User: How does this nanobody sit on its target, a bacterial cyclic nucleotide-binding domain-containing protein?

Target: MKTGELGKTYQDGDYIIRQGEMGNCMYVIQEGTVEIFMEEDMLEVPLVTRSAGDFFGEMALFDRDVRSASVRARGPVRILTVDKNNLLPRIHQDPSLAFRILEIMSNRIRELLEEVNRLTELLNKKG

Starting design: QVQLVESGGGSVQAGGSLRLSCAASGSISSLDFVGWFRQAPGKEREGVAALLVVFEATYYANSVKGRFTVSLDNAKNTVYLQMNSLKPEDTALYYCAAVRASKIKVLNPDDYDYWGQGTQVTVSA

Backbone model:
Amino acid sequence: MKTGELGKTYQDGDYIIRQGEMGNCMYVIQEGTVEIFMEEDMLEVPLVTRSAGDFFGEMALFDRDVRSASVRARGPVRILTVDKNNLLPRIHQDPSLAFRILEIMSNRIRELLEEVNRLTELLNKKG
Amino acid sequence: QVQLVESGGGSVQAGGSLRLSCAASGSISSLDFVGWFRQAPGKEREGVAALLVVFEATYYANSVKGRFTVSLDNAKNTVYLQMNSLKPEDTALYYCAAVRASKIKVLNPDDYDYWGQGTQVTVSA
């Protein structure tokens, strides 16, 4: 599909990504909100929510590891799938896109560091 | 720092079509989102459509879904808004806007940093 493509729709509670499965694509949220969480021993550990304009599952573009978390629709959502076959040719034609992706990933690392610091401070206050 | 110049506005009868262009002075690939916004007299500026540049993902207000299409021409460094099946309520000053930010409300004008001067679209009954 060309520019303007509408992605697949999901209903409340539908999984887009299941932890432990192999993945080779990422997803861009066009409408709605998803929740990202880990599943441990029948418990769900919430990590983050992401909404329209954001994306998830991007690490599968760069490594061949299993999905580290599950992603589930919260209410109705529309999700566009992006794989290497769609993205790599664009990077080849315009390498500045690769730099932009690196900037986005750097910002996500910063967000994770901030969350780790917040959780560490909460643990220190309980101790 | 990006300059945006809109063109392609004009007058058309209901049911007609127009294509708006947004030419950027800098590389569009360095931006996260490019959006189209409009403001009718006496109303607030509202989001119409937008593009997440790196993944070419598109976003549309419910009022224009199915009638308007956003596209990107990398060679011309230009984003287009194809407007079909135009209605009188589409009459407005249309703006191109852009931002370099990873988290925004995609159709919220307050989240965009760079703005064009606007191009008038008038749809007569």

Model: Mostly through CDR2. Numbering sequentially along each chain, binder Phe55 nestles among target Met26, Val28, Phe55, Val82 and Leu87, while binder Tyr59 hydrogen-bonds to the backbone of target Ile29. Binder Asp32, Glu56 and Lys65 form salt bridges with target Arg100, Arg90 and Glu31, respectively. All structures and binding shifts here are computed, with no confirmation by measurement.

User: For the first trial, is F33Y affinity-enhancing, affinity-reducing or neutral?

Model: Affinity-reducing, by prediction. In CDR1, Phe33 rests against target Gly53. The added hydroxyl may fit poorly there, but the variant has no reliable modelled placement to show it.

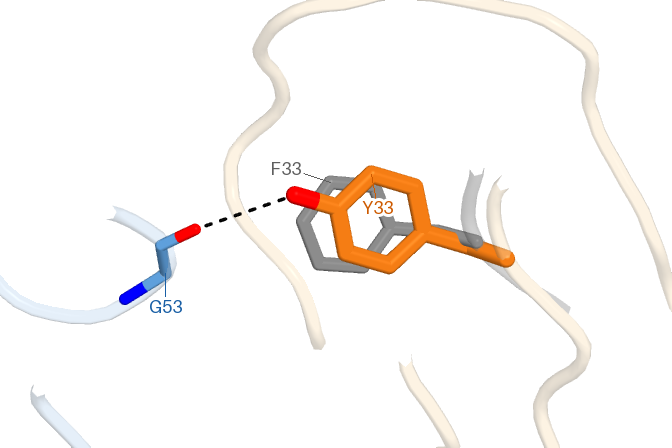
F33Y beside target Gly53, with the old side chain gray, the new one orange and target residues blue. Each close-up shows one of several predicted models, with close polar atoms joined by dashes; a bond that most other predictions lack is treated as absent in the text.

User: Is S29N worse at binding than the current lead?

Model: No, it is predicted to be about equivalent, so Ser29 stays. This CDR1 serine hydrogen-bonds to target Asp94 and touches target Leu97. Asparagine keeps both contacts and adds a hydrogen bond to target Arg90, without evident benefit.

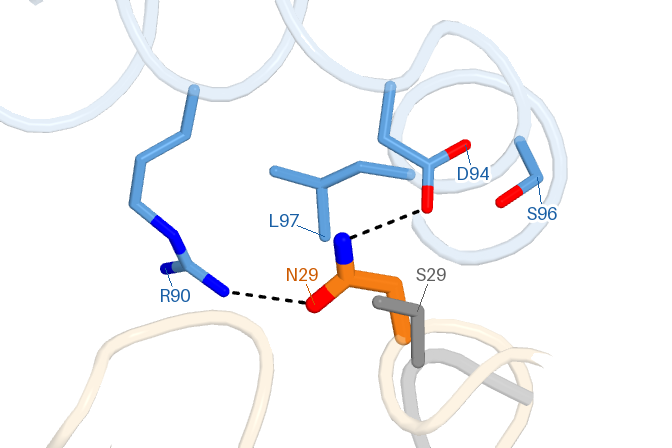
S29N with target Arg90, Asp94, Ser96 and Leu97.

User: Does L52P make the binder less effective?

Model: Yes, far less effective in the prediction. Binder Leu52 only grazes target Val28 and Gly53, and the variant's placement is uncertain. Proline restricts the backbone and may distort CDR2.

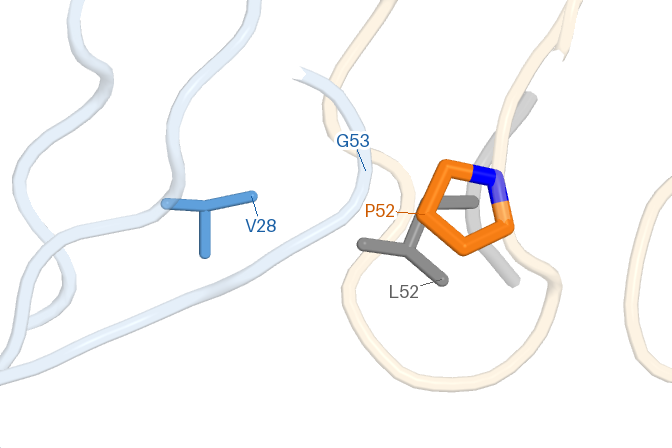
L52P with target Val28 and Gly53.

User: Does F55H+S102D raise, lower or preserve binding?

Model: It sharply lowers predicted binding, with no dependable arrangement emerging. Polar histidine probably suits the greasy patch around binder Phe55 poorly. Ser102 in CDR3 has no consistent target contact, but the two effects cannot be separated.

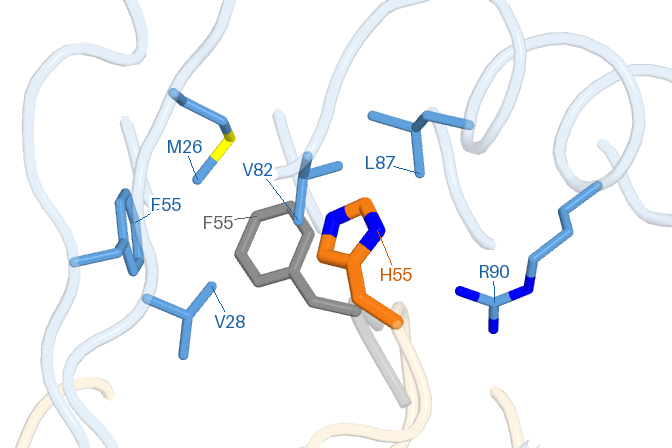
F55H, overlaid on the earlier pose, with target Met26, Val28, Phe55, Val82 and Leu87.

User: Does Y59G compromise recognition of the target?

Model: Yes, predicted recognition is severely compromised. Glycine cannot reproduce the tyrosine's hydrogen bond to target Ile29 or its packing against target Gln30 and Gly53. That loss is a likely cause, though the new geometry is unresolved.

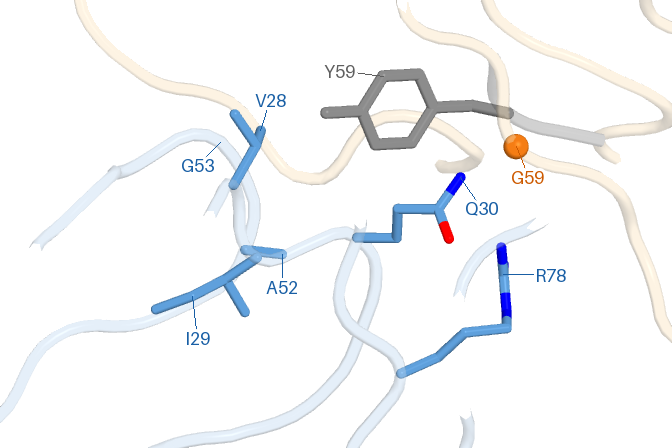
Y59G with target Ile29, Gln30, Gly53 and their neighbours.

User: Is V106S a gain or a loss for binding?

Model: A large predicted loss. Val106 in CDR3 merely brushes target Ala52 and Gly53, and the variant cannot be placed reliably, so contacts do not explain it. Perhaps valine supports the loop's shape.

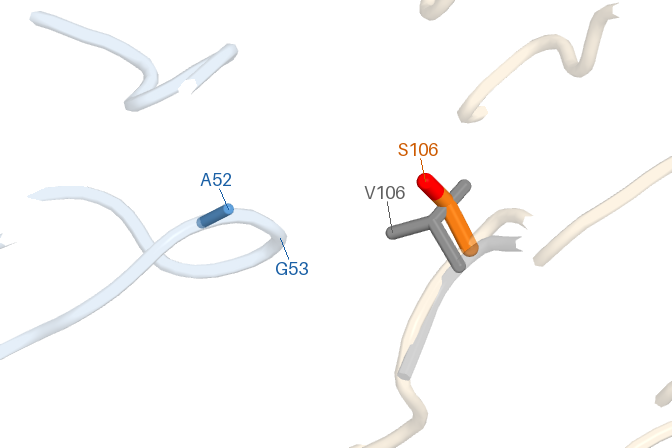
V106S with target Ala52 and Gly53.

User: How would you classify D32Q+Y59S?

Model: As strongly affinity-reducing, by computation. It removes both the CDR1 charge that pairs with target Arg100 and the CDR2 ring lying against target Gln30 and Gly53. No trustworthy structure results, and this trial alone cannot apportion the loss.

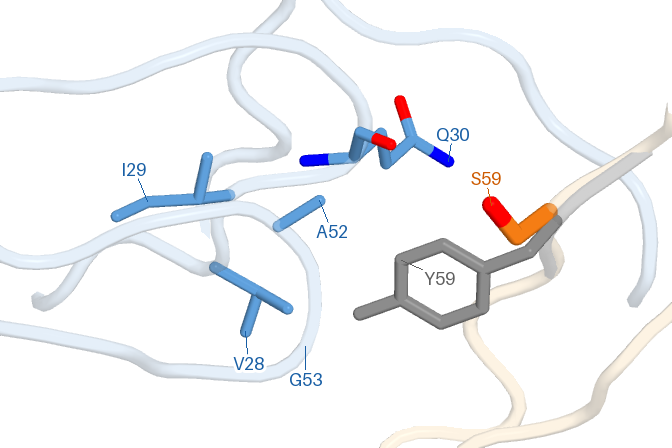
Y59S, overlaid on the earlier pose, with target Ile29, Gln30 and Gly53.

User: Is E56R worse at binding than the current lead?

Model: No, it is predicted to be better, and it becomes the current lead. This CDR2 position gives up a salt bridge to target Arg90 and a hydrogen bond to target Thr3. Arginine instead lies against target Lys2 and Arg90, despite their like charges.

Binder Arg56 and Thr58 gain backbone hydrogen bonds with target Glu5, as does binder Leu72 with target Lys2, and binder Asp73 meets target Met1. This pairing along the target's N-terminus plausibly outweighs the repulsion and the packing lost at binder Ser29 and Ser71.

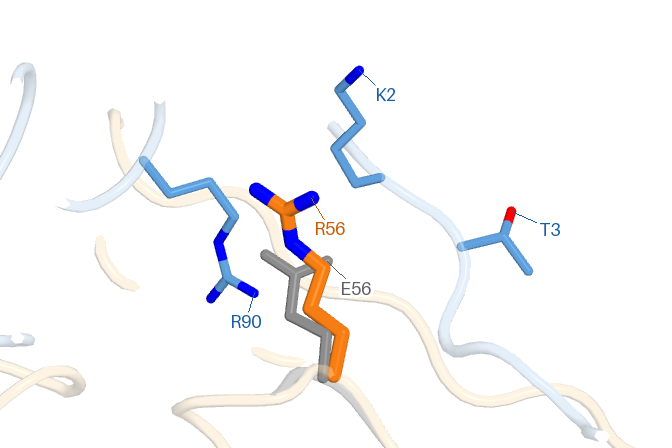
E56R with target Lys2, Thr3 and Arg90.

User: Does Y59W render the binder less effective?

Model: Yes, it is expected to be far less effective. Tryptophan touches target Val28, Gln30 and Gly53, but its hydrogen bond goes to the backbone of target Gln30 instead of Ile29. Binder Phe33 leaves target Gly53, and binder Val53 and Val54 lose their backbone bonds to target Arg90. The larger ring seemingly disturbs the surrounding fit.

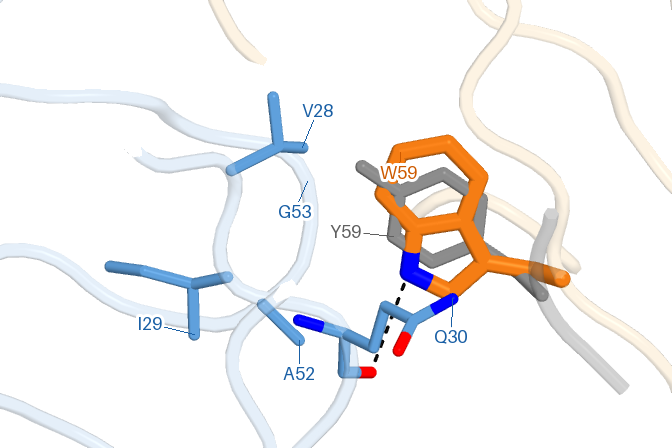
Y59W with target Val28, Ile29, Gln30 and Gly53.

User: Indicate whether Y59V+I104S raises, lowers or preserves binding.

Model: It greatly lowers computed binding and leaves the placement unclear. Valine lacks the hydroxyl that reaches target Ile29, while Ile104 in CDR3 only skims target Ala52. Losing tyrosine is a plausible cause, but either change could contribute.

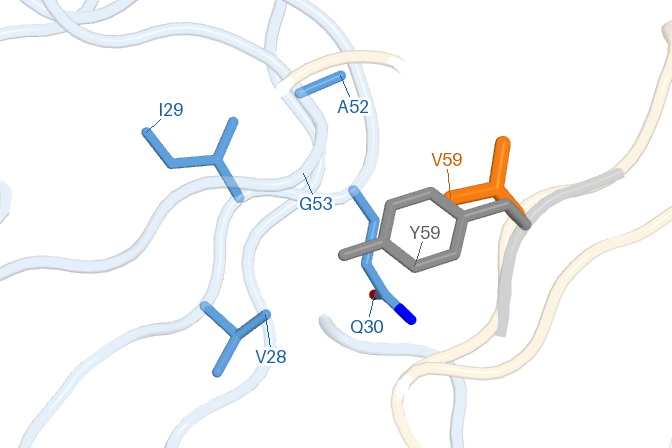
Y59V, overlaid on the earlier pose, with target Ile29, Gln30, Ala52 and Gly53.

User: Does F55L compromise recognition?

Model: Yes, severely, according to the prediction. Leucine still reaches target Met26 and Val28 but misses target Phe55 and Val82, and binder Val53 loses its backbone bond to target Arg90. Being hydrophobic is apparently insufficient here.

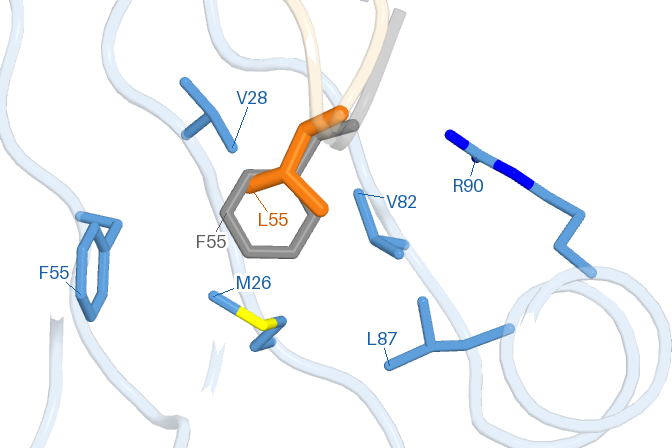
F55L with target Met26, Val28, Phe55, Val82 and Arg90.

User: Is D32Q alone a gain or a loss?

Model: Roughly a wash for predicted binding, so Asp32 stays. Glutamine trades the salt bridge for hydrogen bonds to target Glu103 and the Arg100 backbone, plus packing against target Arg100 and Ile104. Other contacts shift too: binder Lys103 pairs with target Asp54, for example, while binder Phe33 leaves target Gly53. This suggests that Y59S drives the loss in D32Q+Y59S, although that variant lacks Arg56.

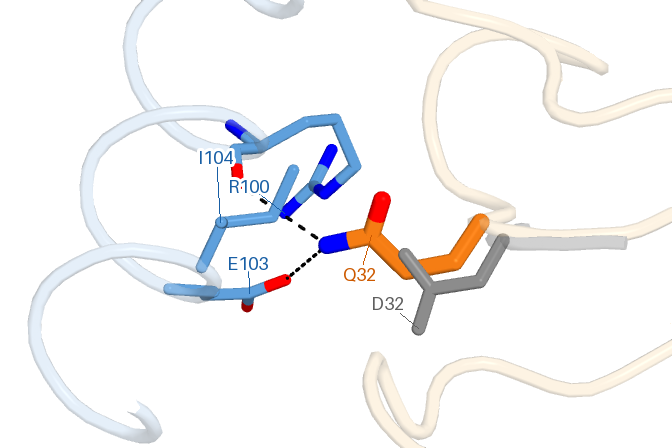
D32Q with target Arg100, Glu103 and Ile104.

User: Classify S30R+L52Y as affinity-enhancing, affinity-reducing or neutral.

Model: Strongly affinity-enhancing in the prediction, so both changes join E56R in the current lead. Where Ser30 in CDR1 hardly reaches target Arg100, Arg30 hydrogen-bonds to it through its own backbone. Tyr52 in CDR2 turns a glancing contact with target Val28 into real packing.

Binder Ser29, Val54 and Ala57 gain contacts with target Ser96, Ile104 and Gln30, respectively, though the two chains' Phe55 residues part. Both loops may be seated more snugly, but neither change can be credited alone.

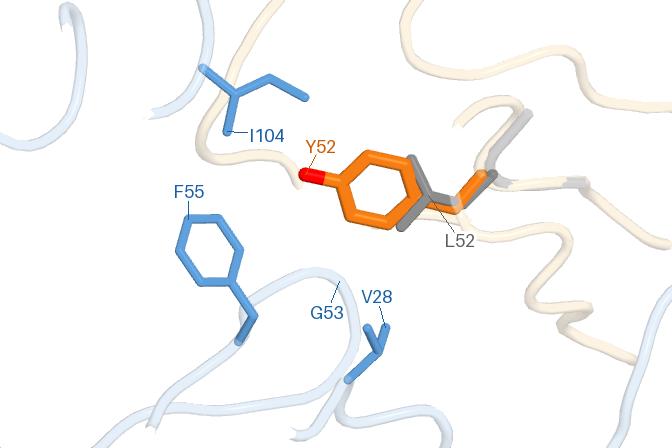
L52Y with target Val28, Gly53, Phe55 and Ile104.

User: Is Y59E worse at binding than the current lead?

Model: Yes, far worse, as modelled. Tyrosine bonds to target Ile29 and covers target Gln30, Ala52 and Gly53. Glutamate only grazes that alanine, and the binder sits differently, probably because it has lost an anchor.

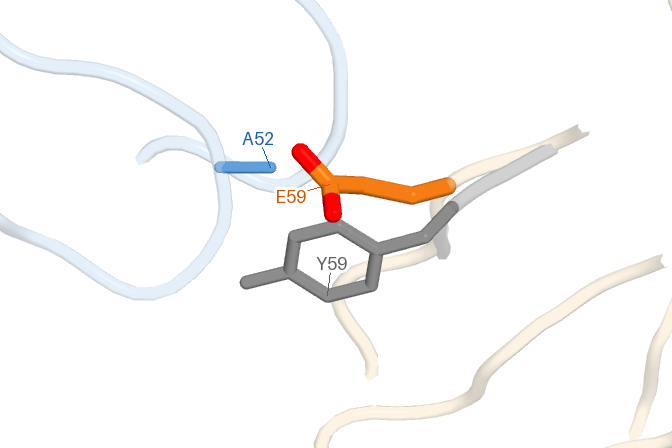
Y59E near target Ala52, with the old binder overlaid on the new pose.

User: Does F55M make the binder less effective?

Model: Yes, predicted binding is much weaker. Methionine keeps target Met26 and Val28 but exchanges target Val82 for target Phe55, which binder Tyr52 now touches too. Binder Arg30 and Val53 lose their backbone bonds to the target, and binder Val54 leaves target Ile104. A flexible chain may brace the interface less well than a ring.

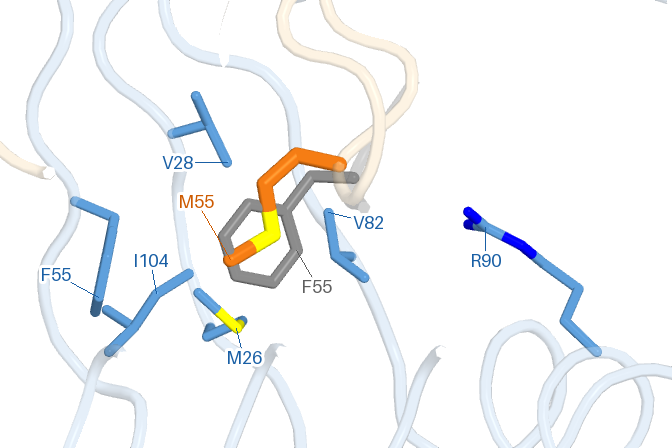
F55M with target Met26, Val28, Phe55, Val82 and Ile104.

User: Which design comes out best overall?

Model: S30R+L52Y+E56R, which has a confidently modelled interface and is predicted to bind far better than the start.

Its sequence: QVQLVESGGGSVQAGGSLRLSCAASGSISRLDFVGWFRQAPGKEREGVAALYVVFRATYYANSVKGRFTVSLDNAKNTVYLQMNSLKPEDTALYYCAAVRASKIKVLNPDDYDYWGQGTQVTVSA

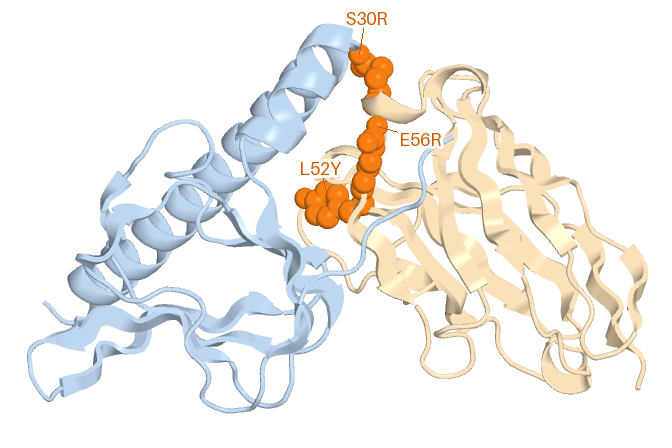
The final complex, with the target pale blue, the binder pale orange and the side chains of S30R+L52Y+E56R as orange spheres.

User: What does this target want from a binder?

Model: The predictions favor two aromatic anchors in CDR2: Phe55 on the hydrophobic patch of target Met26, Val28 and Val82, and Tyr59 reaching the backbone of target Ile29. They also favor binder Arg30 and Tyr52 together, and Arg56, which comes with backbone pairing along the target's N-terminus. Binder position 29 accepts serine or asparagine, and position 32 aspartate or glutamine.

On the binder, they argue against replacing either anchor, even with something similar, and against proline at 52, tyrosine at 33 or serine at 106.